Designing a nanobody against a hemerythrin-like protein

The surface this nanobody covers is a helical face of a hemerythrin-like domain-containing protein from Pseudomonadota, where nonpolar and aromatic side chains lie among charged ones, mostly acidic. All structures here are computer models, and every effect on binding is predicted from them rather than measured.

Target: MQYLDWKSEYKSGLECIDYEHKQLVNTINAVCENLAGKDAVEEVLEQLGLLYEKITTHFALEEKLMQEQQYHLYHGHKAQHAQLLENIRTMMDAYEDGSCDTCNKSLDECLISWFSQHFQTEHGIPIHFSDTSA

Starting binder: QVQLVESGGGLVQAGASLRLSCAASGSRWRWAGAVMGWYRQAPGKQRELVAAIRVSDGTTNYADSVKGRFTISRDRAKNMVYLQMNSLKPEDTAVYYCNFRPRLTDELDESWGQGTQVTVSS

Modelled complex:
Amino acid sequence: MQYLDWKSEYKSGLECIDYEHKQLVNTINAVCENLAGKDAVEEVLEQLGLLYEKITTHFALEEKLMQEQQYHLYHGHKAQHAQLLENIRTMMDAYEDGSCDTCNKSLDECLISWFSQHFQTEHGIPIHFSDTSA
Amino acid sequence: QVQLVESGGGLVQAGASLRLSCAASGSRWRWAGAVMGWYRQAPGKQRELVAAIRVSDGTTNYADSVKGRFTISRDRAKNMVYLQMNSLKPEDTAVYYCNFRPRLTDELDESWGQGTQVTVSS
Repeated sequence: MQYLDWKSEYKSGLECIDYEHKQLVNTINAVCENLAGKDAVEEVLEQLGLLYEKITTHFALEEKLMQEQQYHLYHGHKAQHAQLLENIRTMMDAYEDGSCDTCNKSLDECLISWFSQHFQTEHGIPIHFSDTSA
Repeated sequence: QVQLVESGGGLVQAGASLRLSCAASGSRWRWAGAVMGWYRQAPGKQRELVAAIRVSDGTTNYADSVKGRFTISRDRAKNMVYLQMNSLKPEDTAVYYCNFRPRLTDELDESWGQGTQVTVSS
């Protein structure tokens, strides 16, 4: 069973972003636990919907903050968010359709890899924008 | 990819009740993570929000004009959203639309039903 540990390197320095990253970690781990517990497909699908809602809310907050700071790479970063959203929709659709393992990984492995990719995409740039006290 | 079908509209007298239903199909995970809503449009007016519900936790929001009279609910097992309309007034006459609305960064998945007519006679 795959599991995400919260790490201090996930901290952005912005409390609202850090809270949402922690909530994403917790929600991914809940899905992984339900998969290991042989929960009904319907329960997993409900948890995937909750996860998707949290991801879109998180991306909207990040994009809002980038716009407010006139972040010069905003357009490119928003495009990366769109690609990440398409990737996770594809994973969730494959699970729902019963066509699992299109990426040669179980759903829990795919979700953990997805979260790591999101965090790497934000490395060094989005974490360091954001406040007037700099 | 989520498809919506409304039902339950009709002609009633002022003070009566109606219950609208909205059946969602196409994707259970998309529906489970969505905000569902009822909007209405009277002739010559803009479409306006009546009520909304977050499917995941049941959090609701109502227009001031319907608070205390209308109740939105959902049945997660059946992918259904309902609007219970009590103490109907002639002002409630409109076409009522079910709406599926994802979060801000996913606008392409918004869906609307075909609408159901509610007519309240005095």

Numbering is sequential along each chain, without an antibody scheme. Initially, the binder's CDR1 loop lays Trp29 against target Leu45, Tyr52, Arg89 and Met92, while binder Arg28, Arg30 and Arg54 pair with target Glu46, Asp93 and Glu53, respectively. Each mutant is built from, and compared with, the best design so far, the incumbent.

Q: What does W29M do in CDR1?

A: Predicted binding is greatly reduced, and the model cannot place the binder reliably. Besides its broad packing, the tryptophan hydrogen-bonds to target Asp93 and Glu96. Methionine has neither the flat ring nor its NH donor, which probably explains the loss.

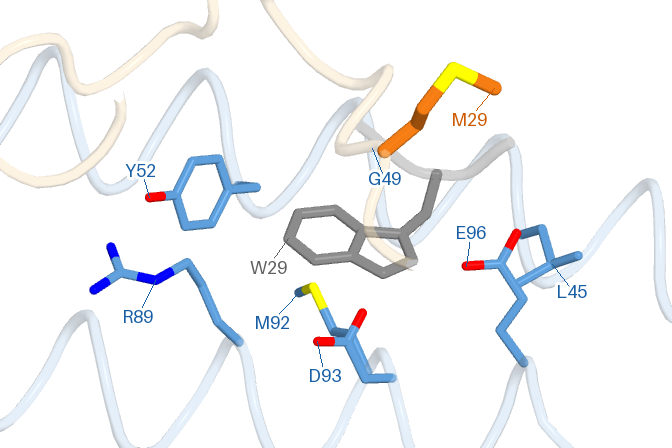
W29M laid onto the earlier pose near target Leu45, Tyr52 and Met92, with the old side chain gray, the new one orange and target residues blue. Only one of the repeated predictions is pictured each time, with dashes for its possible hydrogen bonds; a bond that most other predictions lack is treated as absent in the text.

Q: How does G33A + D109E, in CDR1 and CDR3, fare?

A: Predicted binding is improved, and this mutant becomes the incumbent. Binder Gly33 only grazed the target, whereas alanine's methyl rests on target Gly49 and Tyr52. Binder Asp109 brushed target Arg89, and Glu109 makes no lasting contact. The mutations arrive together, so neither can take the credit.

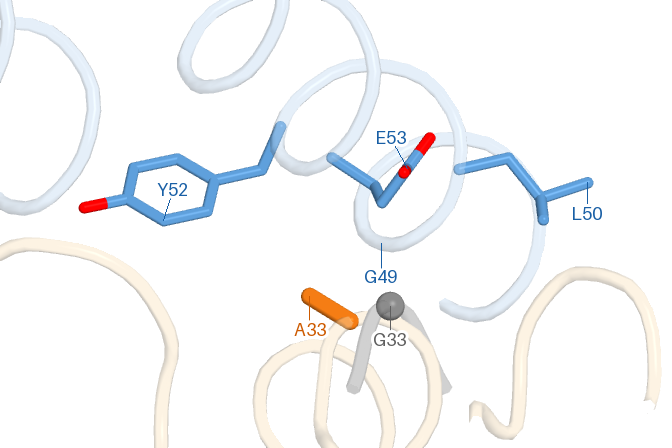
G33A beside target Gly49, Leu50, Tyr52 and Glu53.

Q: What follows from L104W in CDR3?

A: The mutation is predicted to be neutral and is not kept. Leucine skimmed target Thr56; tryptophan packs against Thr56 and Leu85, while binder Trp29 loses its packing on target Asp93. The larger ring brings no net gain.

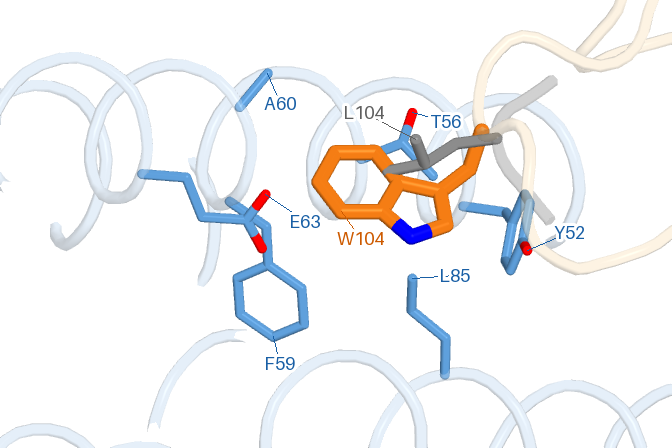
L104W with target Tyr52, Thr56 and Leu85.

Q: What about W29D + S56R, in CDR1 and CDR2?

A: The pair is predicted to be severely deleterious, leaving no trustworthy pose. Binder Ser56 had only slight contact with target Leu50 and Glu53. Aspartate at 29 removes the ring and would put negative charge near target Asp93 and Glu96. Given W29M, that seems sufficient, though S56R is not tested alone.

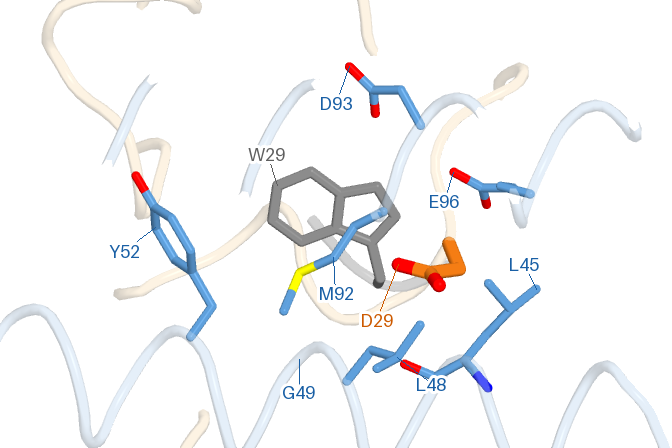
W29D laid onto the earlier pose near target Tyr52, Asp93 and Glu96.

Q: What happens with P102L in CDR3?

A: It is predicted to be beneficial and joins the incumbent. Proline had no stable contact, but leucine packs on target Tyr52, a good nonpolar partner. Binder Arg103 gives up target Glu53 and Thr57 and gains a backbone hydrogen bond to Tyr52. Binder Trp29 now reaches target Gly49, and binder Leu104 reaches target Arg89. Removing proline's constraint may help the loop settle.

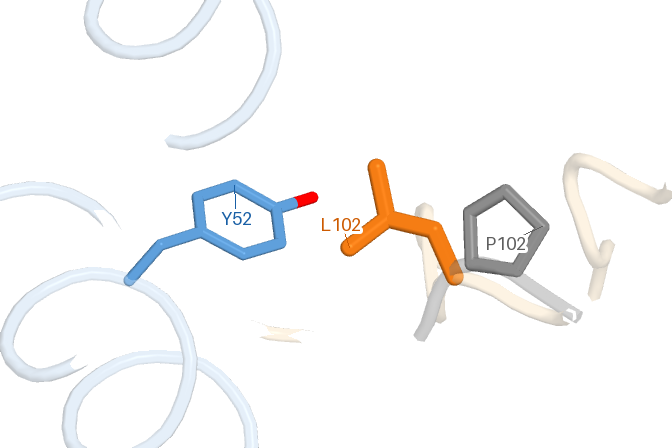
P102L next to target Tyr52.

Q: How does A33V compare?

A: It is far inferior by the score. Valine keeps target Gly49 but trades Tyr52 for Leu50 and Glu53. Binder Leu104 picks up target Tyr52, yet binder Leu102 and Arg103 lose it, and Trp29 stops packing on target Glu96. The branched side chain seems too bulky here.

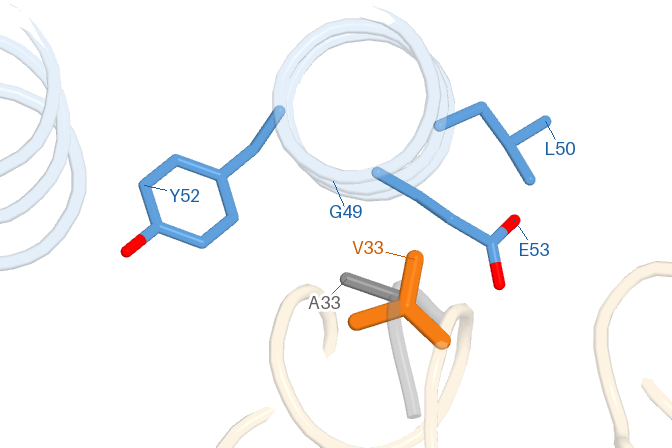
A33V among target Gly49, Leu50, Tyr52 and Glu53.

Q: What does S27D + A33D do in CDR1?

A: The pair is expected to hurt badly, and no dependable pose emerges. Binder Ser27 hydrogen-bonded to target Glu96, and Ala33 sat on target Gly49 and Tyr52. Both aspartates would approach an acidic surface, so repulsion is plausible, but their effects cannot be separated.

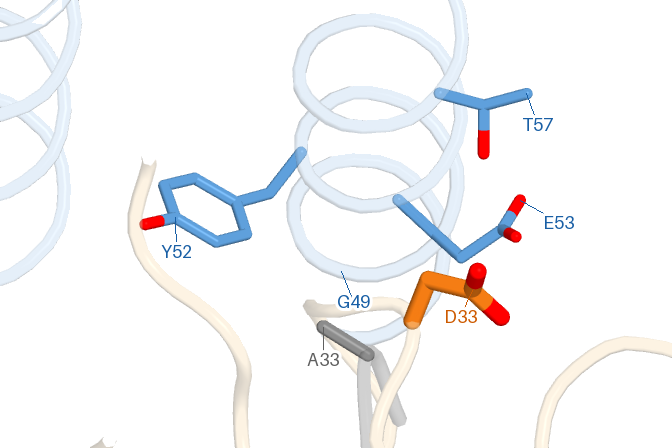
A33D laid onto the earlier pose near target Gly49, Tyr52 and Glu53.

Q: And R30E + L102F, in CDR1 and CDR3?

A: Predicted binding is sharply reduced. Binder Arg30 formed a salt bridge with target Asp93; glutamate pairs with target Arg89 instead but sits near Asp93's like charge. Binder Phe102 keeps target Tyr52 and adds Arg89. Binder Arg103 gains a salt bridge to target Glu63, while Trp29 loses target Gly49. Charge reversal, added bulk or both could be responsible.

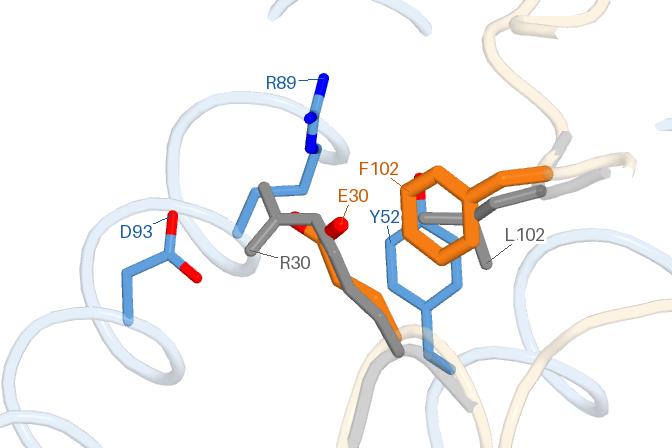
R30E + L102F with target Tyr52, Arg89 and Asp93.

Q: How does S27F + R103F, in the same two loops, turn out?

A: It is predicted to be very harmful. Binder Phe27 loses serine's hydrogen bond to target Glu96. Phe103 only brushes target Tyr52 and Thr56, where arginine made a backbone hydrogen bond and packed, respectively. Binder Trp29 gains a backbone bond to target Glu96 but loses Gly49, and binder Arg28 leaves target Leu45. Either ring may be a poor fit.

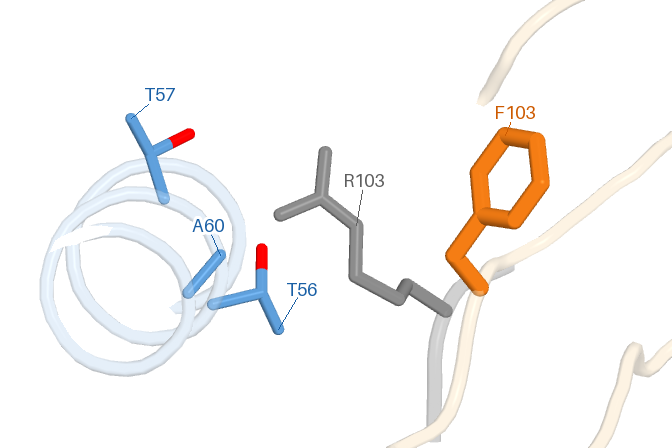
R103F near target Thr56, Thr57 and Ala60.

Q: What is the effect of T105G in CDR3?

A: Predicted binding is essentially unchanged, so the incumbent stays. Threonine packed on target Ala82, while glycine merely grazes Leu85, suggesting that this packing contributes little.

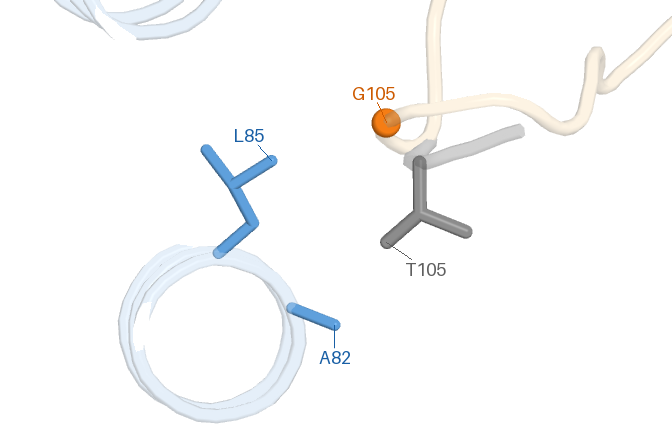
T105G with target Ala82 and Leu85.

Q: What does A32L do in CDR1?

A: It is predicted to be harmless and is not adopted. Both side chains pack on target Glu46. Binder Trp29 exchanges packing on target Leu45 and Gly49 for a backbone bond to Glu96, and binder Arg30 nears the like-charged target Arg89. These shifts may roughly cancel.

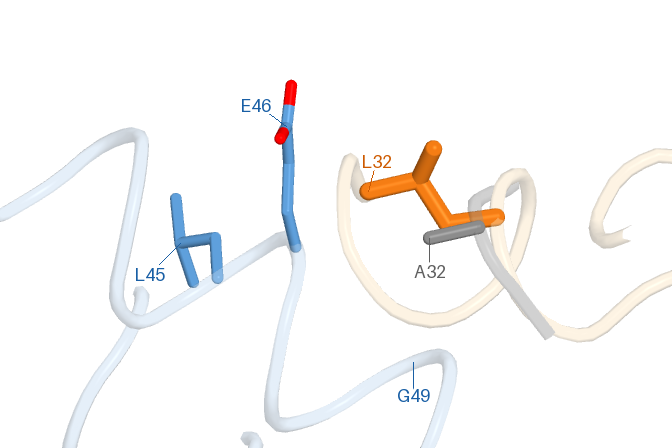
A32L beside target Leu45, Glu46 and Gly49.

Q: How does L104F fare?

A: The score puts it about level with the incumbent, which stays. Phenylalanine keeps leucine's contact with target Arg89 and adds Leu85 and Glu86. Arg89 also gains a salt bridge with binder Glu109 but has binder Arg30 close by. Again, more contact at 104 brings no predicted benefit.

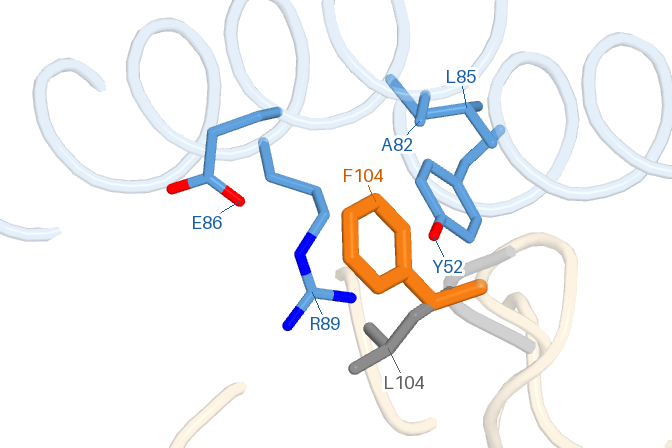
L104F with target Leu85, Glu86 and Arg89.

Q: What happens with A33L?

A: It is predicted to be strongly deleterious. Like valine, leucine contacts target Gly49, Leu50 and Glu53 and abandons Tyr52. Binder Trp29 loses packing on target Gly49, Tyr52 and Glu96, as though the extra bulk pries CDR1 away.

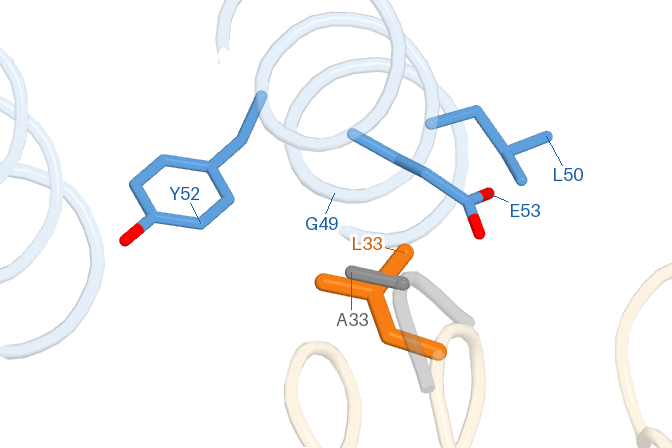
A33L among target Gly49, Leu50, Tyr52 and Glu53.

Q: What about the reversion A33G?

A: It is predicted to be neutral, and alanine is retained. Glycine gives up the methyl's packing and only skims target Gly49 and Glu53, while binder Arg30 nears target Arg89. With binder Leu102 present, smallness seems to matter more than the methyl, and the earlier gain from G33A + D109E remains unassigned.

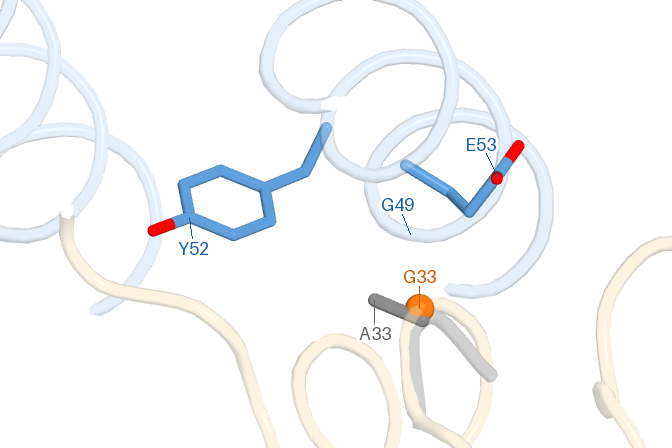
A33G with target Gly49, Tyr52 and Glu53.

Q: What does S56G do in CDR2?

A: Predicted binding is about the same, and the incumbent stands. Serine lightly touched target Leu50 and Glu53, and glycine grazes only Leu50, so there was probably little to lose.

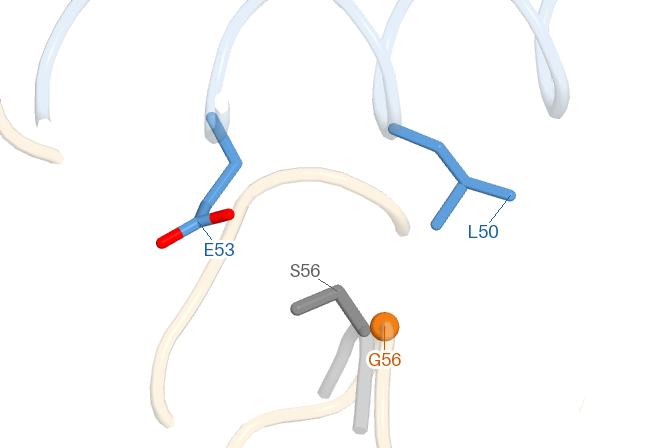
S56G near target Leu50 and Glu53.

Q: How does R28K in CDR1 compare?

A: It is predicted to be harmless but is not carried forward. Lysine keeps the packing on target Leu45 and the backbone hydrogen bond to Glu96. It loses contact with Glu42 and Glu46, including the Glu46 salt bridge, which therefore looks dispensable.

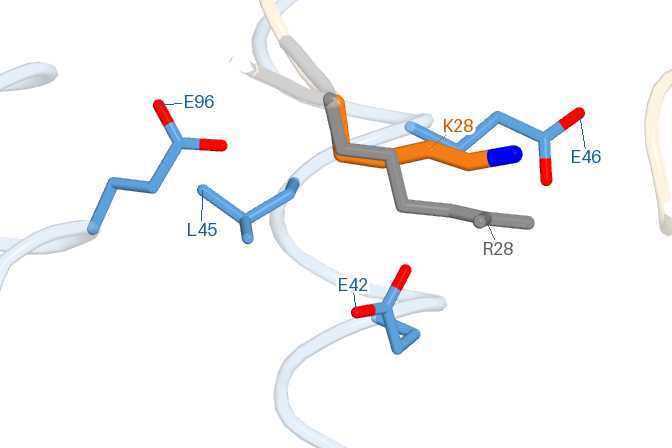
R28K with target Glu42, Leu45, Glu46 and Glu96.

Q: What follows from L104G?

A: It is expected neither to help nor to hurt, and leucine stays. Glycine loses target Arg89 and only brushes Tyr52 and Leu85. Binder Thr105 shifts from target Ala82 to Phe59 and Leu85, perhaps compensating.

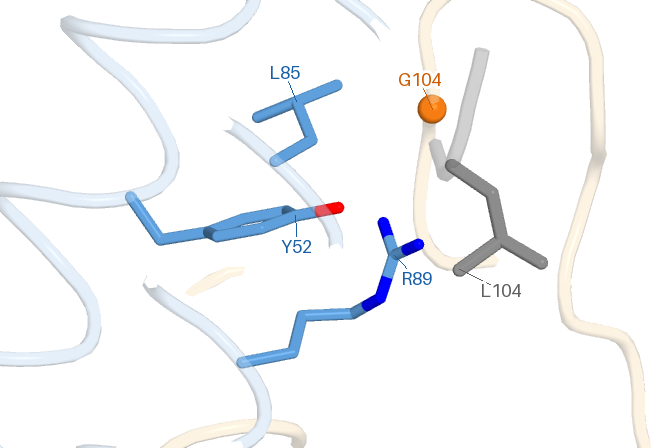
L104G with target Tyr52, Leu85 and Arg89.

Q: What does A33M do?

A: Predicted binding is greatly reduced. Methionine keeps alanine's contacts with target Gly49 and Tyr52, but binder Trp29 loses both. Binder Leu102 also leaves Tyr52 as Leu104 moves onto it. Even a flexible side chain appears to crowd out its neighbors here.

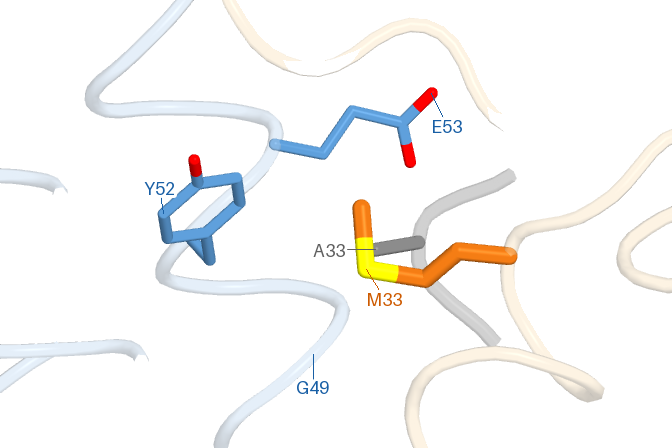
A33M beside target Gly49, Tyr52 and Glu53.

The best design overall carries G33A + P102L + D109E. It is far superior to the start by the score, and its interface is modelled with confidence.

Final binder: QVQLVESGGGLVQAGASLRLSCAASGSRWRWAAAVMGWYRQAPGKQRELVAAIRVSDGTTNYADSVKGRFTISRDRAKNMVYLQMNSLKPEDTAVYYCNFRLRLTDELEESWGQGTQVTVSS

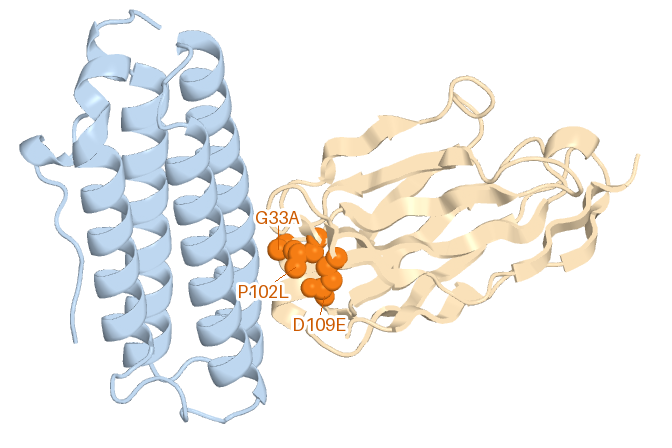
The final complex, with the target pale blue, the binder pale orange and side chains differing from the start as orange spheres.

For this target, the predictions favor a binder with tryptophan at 29, spanning target Leu45, Tyr52 and Met92 and hydrogen-bonding to Asp93 and Glu96. They favor leucine over proline at binder 102, against target Tyr52, and alanine or glycine at 33, facing target Gly49. Binder Ser27, Arg30 and Arg103 supply polar contacts that seem worth keeping, although each was changed only alongside another mutation. Binder positions 28, 32, 56, 104 and 105 tolerate the single substitutions tried, without gain. The predictions argue against replacing Trp29, against anything larger than alanine at 33 and, more tentatively, against adding negative charge to CDR1.